Q: The starting design is a 64-residue minibinder against a bacterial HTH merR-type domain-containing protein. How does it sit?

Target: MTASYSISDLARELDITTRTIRFYEEQGMLTPERRGQERIYSAKDRVTLKLILRGKRIGFSLAECRELIELYDPSSGNQKQLNSMLTKIAERREQLAQQLLDIQQMQLELDTAEERCRAALEMANATA

Starting binder: EKEEIKQMLQIMPFQEFFEIARMLKEAENGEGDDEDDEEFSEKVDKAFEDFDKEYNALLEKLKQ

Modelled complex:
């Protein structure tokens, strides 16, 4: 039995707009069939859409999602996909390292702000 | 330990993405020709659900 979905079915299930689905189709990510004036999406289209949404949540752009999905090749042991994964992991690690430095800097700034607040309170109490 | 859990949480979303992408490409290439659309959809949905369950369980361990 072949599953088929309307654009409205997908929009409701995935809590996205039909304009978003049409945009992904325009970018070549979805290949619905035409049945009269309607677009009929397949189970593979639905999974592709769910995968795009998951990828964007973890930091992939749409172009990156397409590149990674299209590079899959089980006959070659997935070396291109694995190299792309290593690159993305390295980028994510760099982002996390920068966030750690930012947090450390914010902690120093909070320490300074606390010292200034305590000093101001001491001066206010002494002049009162 | 908590450091190992943090490392797993960093990597798991990437692993999920590639696992699902693999399933999609295998289905597109005709691998598993006996698998119909409903079986494919259930398999992928279960994979997403299993990931979310495991990910959330690891998050709860970090909070302890």

A: The structures and binding changes here are computed, and none is confirmed by measurement. The binder's first helix lays F14, F17 and F18 on a hydrophobic surface that includes target L51, F60, L68 and M85. Its second helix covers target V47 and forms salt bridges from D45 and D52 to the target's basic patch of R46, K50 and R54. This design is the first baseline, the best so far, against which a variant is judged.

Q: What does K25→A/E26→V/D37→W/F48→L do?

A: Computed binding goes down, so the baseline stays. A25 cannot reach target I69, V26 leaves target Y72, and W37 loses the hydrogen bond to the target's A3 backbone. L48 only grazes target K50 and R54. The whole pose also shifts, so no single loss can be blamed.

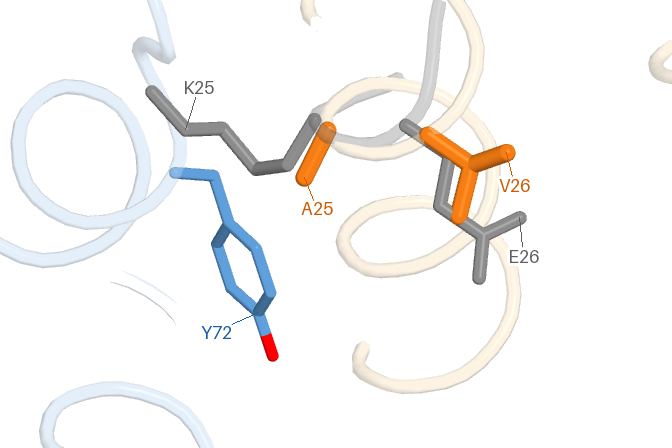
K25→A/E26→V near target Y72, with the old binder laid onto the new pose, old side chains gray, new ones orange and target residues blue. Only one of the repeated predictions is pictured each time, with dashes for its possible hydrogen bonds; some don't hold up in repeat predictions, and the text doesn't count them.

Q: And F14→H/I20→M/E31→K?

A: Computed binding goes down sharply. F14 lies against target F60, K88, I89 and R92, whereas H14 meets just I58 and F60. M20 keeps target L51, and position 31 has no steady contact either way, so the smaller, more polar histidine is the likeliest cause.

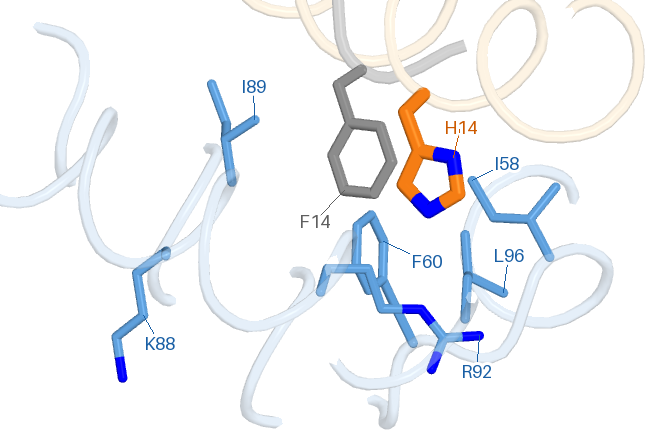
F14→H among target I58, F60, K88, I89 and R92.

Q: What about F14→Y/F18→L/S41→E?

A: Computed binding goes up, and this becomes the baseline. Y14 retains target F60, I89 and R92, losing K88 but adding I58 and M85. L18 trades target L68 for Q81. Where serine hardly reaches, E41 makes a hydrogen bond to target Y5 and a salt bridge to R46. An acid plausibly suits that basic patch, though its share is not isolated.

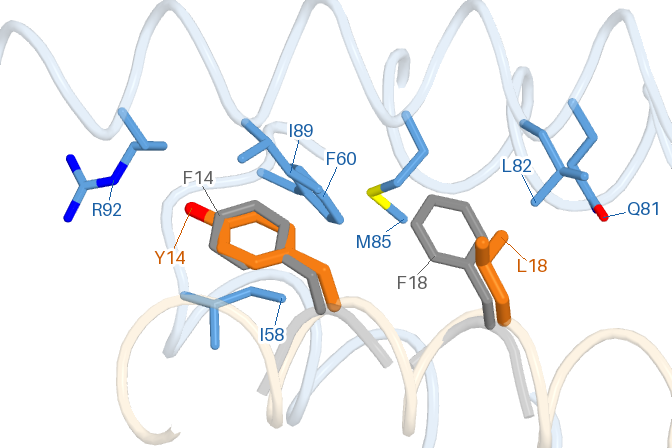
F14→Y/F18→L with target I58, F60, Q81, M85 and I89.

Q: How does E16→N/L24→I/E26→Q fare?

A: It is computed to be favorable and is carried forward. N16 replaces a salt bridge to target R54 with a hydrogen bond, I24 exchanges target T48 for the more hydrophobic L51, and Q26 stays on target Y72 without the earlier hydrogen bond. The gain may lie partly elsewhere: binder R22 now hydrogen-bonds to target Q81, and binder E28 pairs with target K44.

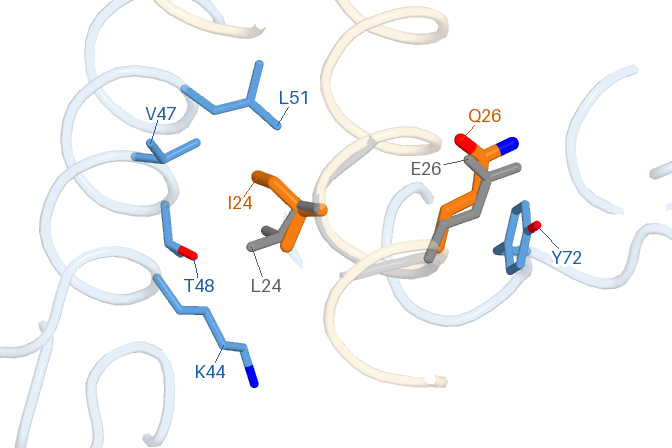
L24→I/E26→Q beside target K44, V47, T48, L51 and Y72.

Q: What happens with I20→V/D37→P/F51→H?

A: Computed binding is about unchanged, and the baseline stays. V20 still meets target L51, and binder position 51 remains marginal. P37 gives up hydrogen bonds to the backbone of target M1 and A3, which suggests that those bonds are dispensable.

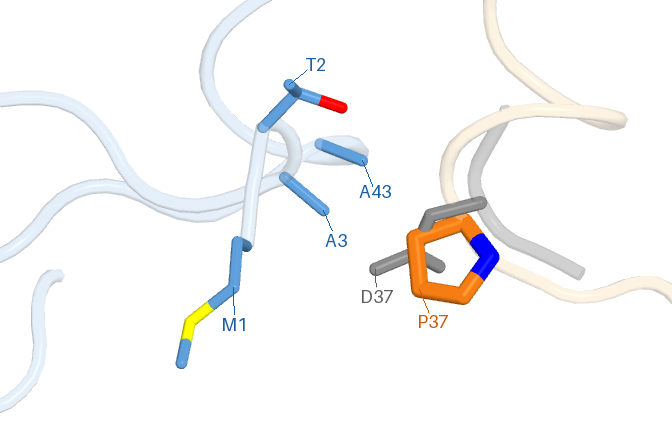
D37→P near target M1, T2, A3 and A43.

Q: And Y14→V/F17→R/A21→Q?

A: This is computed to be strongly unfavorable. No reliable pose emerges, so the new contacts are unknown. In the baseline, F17 nestles among target L51, G55, F60, C65 and L68, where a charge would probably be costly. Valine also removes the ring that covers target I58 and I89.

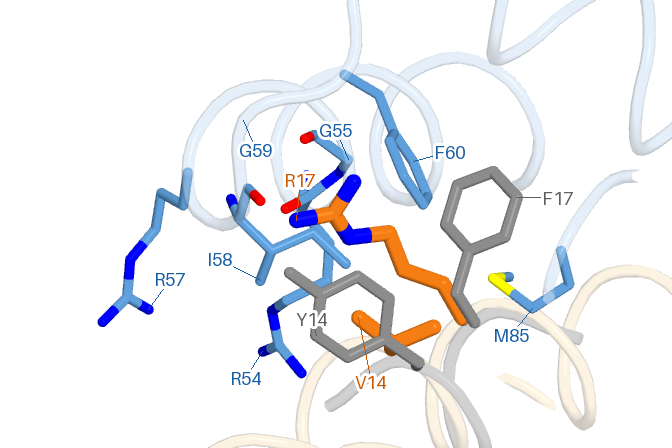
Y14→V/F17→R laid onto the earlier pose, near target G55, I58, F60 and M85.

Q: What comes of Q10→E/I20→V/R22→Q/A27→F?

A: Computed binding goes up, making this the baseline. E10 turns a glancing contact with target R93 into a salt bridge, a plausible contributor. Q22 loses target N78 but keeps Y72 and the hydrogen bond to Q81. V20 holds target L51, while F27 has no steady partner. Elsewhere, binder I24 gains target T48, and binder N16 loses its bond to target R54.

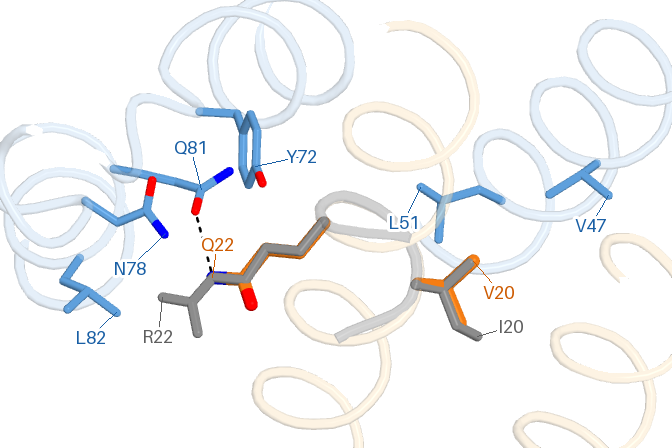
I20→V/R22→Q with target L51, Y72, N78 and Q81.

Q: How about E10→D/K25→W/E28→Y?

A: Computed binding drops a long way. D10 preserves the salt bridge to target R93, which points suspicion at the other substitutions. W25 leaves target I69 for P74, and Y28 bonds to the target's K44 backbone but cannot pair with its charge. Binder Q22 and I24 lose contacts too.

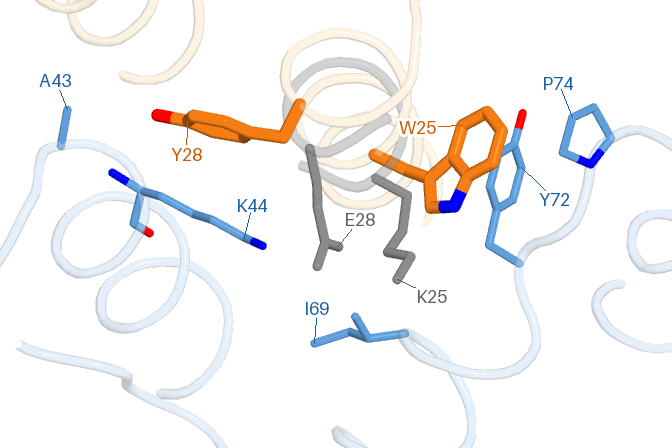
K25→W/E28→Y near target K44, I69, Y72 and P74.

Q: What does E10→Q/F40→I/F51→Q give?

A: It is computed to be unfavorable. Q10 forfeits the salt bridge to target R93, and I40 only skims target A43 and V47, which the larger phenylalanine covers. Either could matter, while binder position 51 stays peripheral.

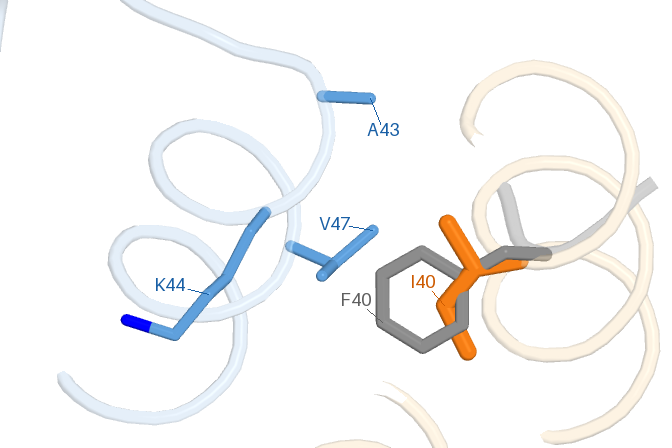
F40→I beside target A43, K44 and V47.

Q: And K25→Y/Q26→W/F48→Y?

A: Computed binding goes down steeply. Y25 loses target I69 and W26 loses target Y72, both rings meeting P74 instead. Y48 no longer contacts target L51. Binder A21 also leaves target I69, so the bulky rings may be unseating this end of the first helix.

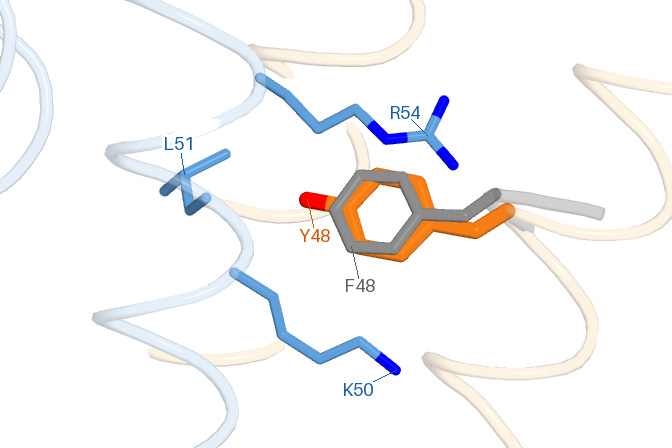
F48→Y with target K50, L51 and R54.

Q: What about F17→I/D36→V/F48→Y?

A: The variant is computed to be highly unfavorable, and its placement is uncertain. In the baseline, F17 and F48 both touch target L51, and D36 bonds to the target's M1 backbone. Isoleucine, branched close to the backbone, may fit the F17 pocket poorly, but there are no dependable new contacts to check.

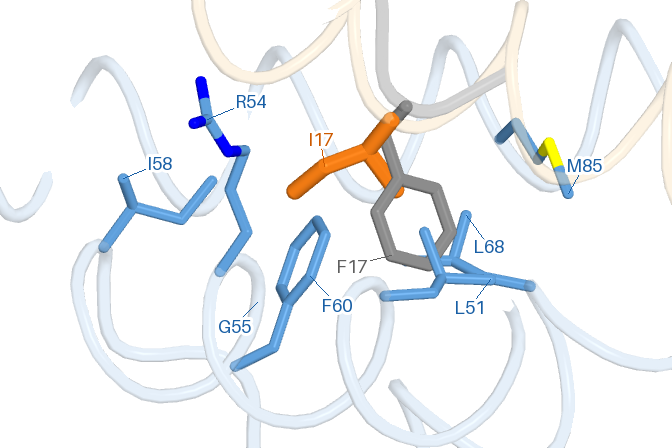
F17→I among target L51, G55, F60 and L68.

Q: How does E10→I/F17→L/L18→M compare?

A: Computed binding holds roughly level, and the baseline is kept. L17 retains most of the pocket, exchanging target C65 for R54, and M18 adds target L68 and L82. I10 moves to target L96, while binder Q7 picks up target R93 by a hydrogen bond. These gains may offset the lost salt bridge and ring.

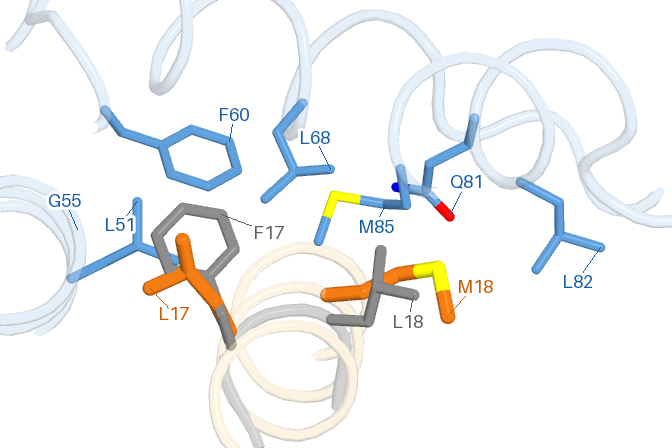
F17→L/L18→M with target L51, F60, L68, L82 and M85.

Q: What happens with Y14→F/Q22→R/Q26→E?

A: Computed binding goes down. Each substitution restores a starting residue. F14 keeps the tyrosine's partners and adds target R92, E26 stays on target Y72, and R22 lacks the hydrogen bond to target Q81. That bond may matter, but the contacts explain this result only weakly.

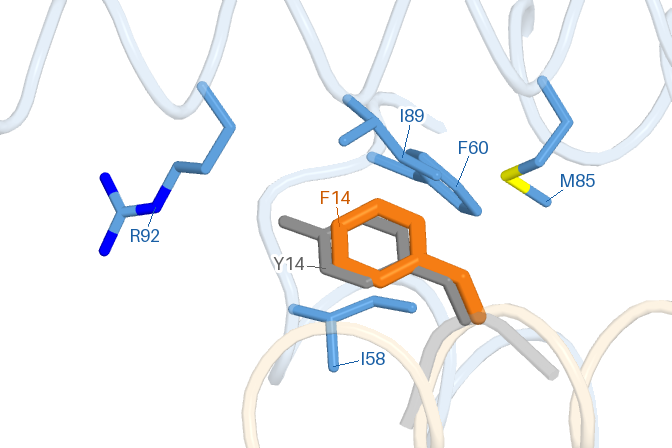
Y14→F among target I58, F60, M85, I89 and R92.

Q: And F17→Y/L18→P/D37→L?

A: Computed binding falls heavily, with no trustworthy pose. Proline replaces a leucine that rests on target Q81 and M85, and probably disrupts the helix there. Tyrosine would also bring a hydroxyl into the hydrophobic pocket, and L37 cannot hydrogen-bond through its side chain.

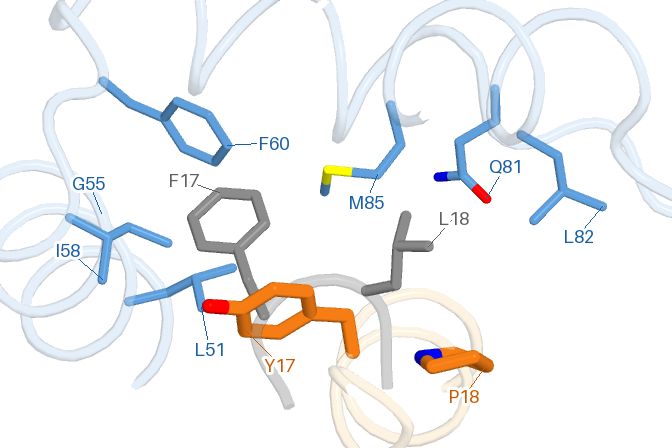
F17→Y/L18→P laid onto the earlier pose, near target L51, F60, Q81 and M85.

Q: What does F17→R/A21→E/E38→D do?

A: It is computed to be very unfavorable, and the binder cannot be placed with confidence. Charges replace F17 in its pocket and A21 against target I69, and burying them is the likely penalty. Binder E38 only brushes target M1, so it probably matters less.

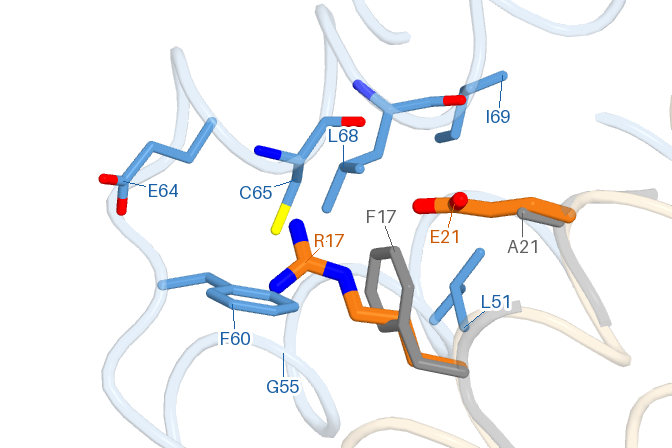
F17→R/A21→E laid onto the earlier pose, near target L51, F60, C65, L68 and I69.

Q: How about E10→Q/E41→R/F48→Y?

A: Computed binding goes down. R41 loses the hydrogen bond to target Y5 and puts a positive charge beside target R46, presumably turning attraction into repulsion. Q10 also drops the salt bridge to target R93 and Y48 loses target L51, so the cost may be shared.

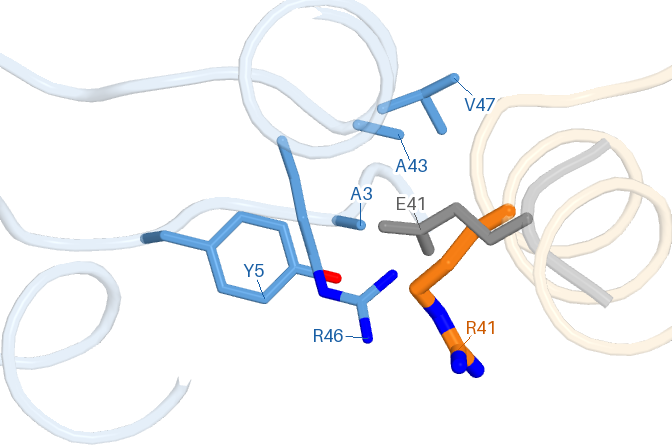
E41→R beside target Y5, A43 and R46.

Q: And E10→Q/F17→I/K25→L?

A: Computed binding goes down by a large margin. I17 keeps target L51 and F60 and adds R54, but loses G55, C65 and L68, suggesting a poorly filled pocket. L25 and binder A21 both let go of target I69, and Q10 gives up the pairing with target R93.

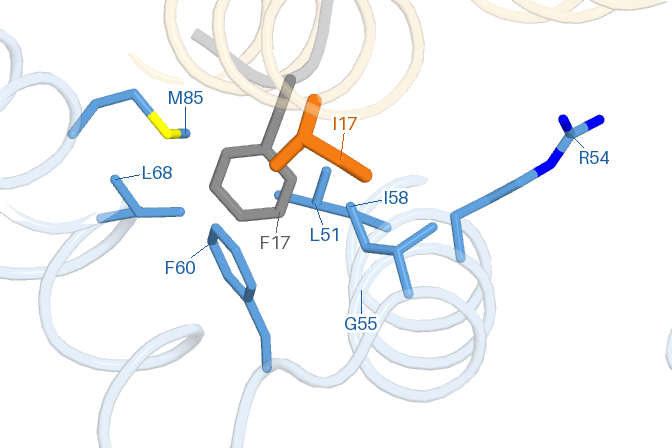
F17→I with target L51, R54, G55, F60 and L68.

Q: Which design is best overall?

A: It is the baseline carrying Q10→E/F14→Y/E16→N/F18→L/I20→V/R22→Q/L24→I/E26→Q/A27→F/S41→E. Its computed binding is far above that of the start, and its interface is predicted with confidence.

Final binder: EKEEIKQMLEIMPYQNFLEVAQMIKQFENGEGDDEDDEEFEEKVDKAFEDFDKEYNALLEKLKQ

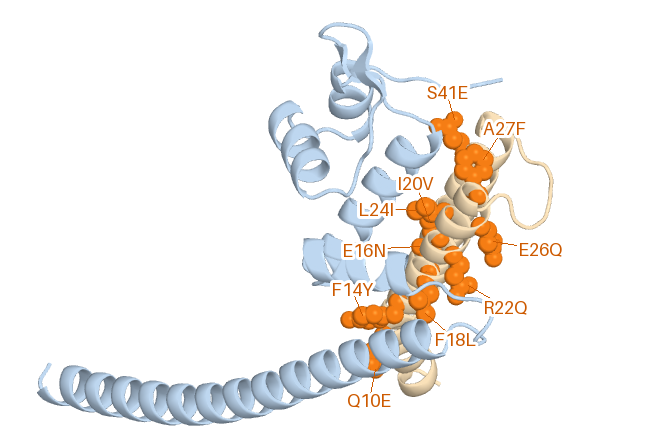
The whole final complex, with the target pale blue, the binder pale orange and side chains that differ from the start as orange spheres.

Q: What does this target want from a binder?

A: The predictions favor a hydrophobic center bordered by complementary charges, though the substitutions come in groups, so each position's preference is an inference. On the first helix, that means a large aromatic at 14, here tyrosine, over target I58, F60, M85 and I89, and phenylalanine at 17 in the neighboring pocket. Leucine is tolerated at 17 alongside M18 and I10. Aliphatic side chains suit 18, 20 and 24, alanine suits 21, and glutamine at 22 can bond to target Q81. Lysine at 25 spans target I69 and Y72, and every replacement tried loses I69.

On the second helix, the predictions favor phenylalanines at 40 and 48, over target V47 and L51, with acids at 41, 45 and 52 facing target R46, K50 and R54. Binder E10 and E28 add salt bridges to target R93 and K44, although the first appears replaceable when other contacts compensate.

The predictions argue against histidine or valine at 14, against isoleucine, tyrosine or arginine at 17, and against proline at 18 or larger polar residues at 21. They also disfavor variants with bulky rings at 25, 26 or 28, a positive charge at 41, or tyrosine at 48.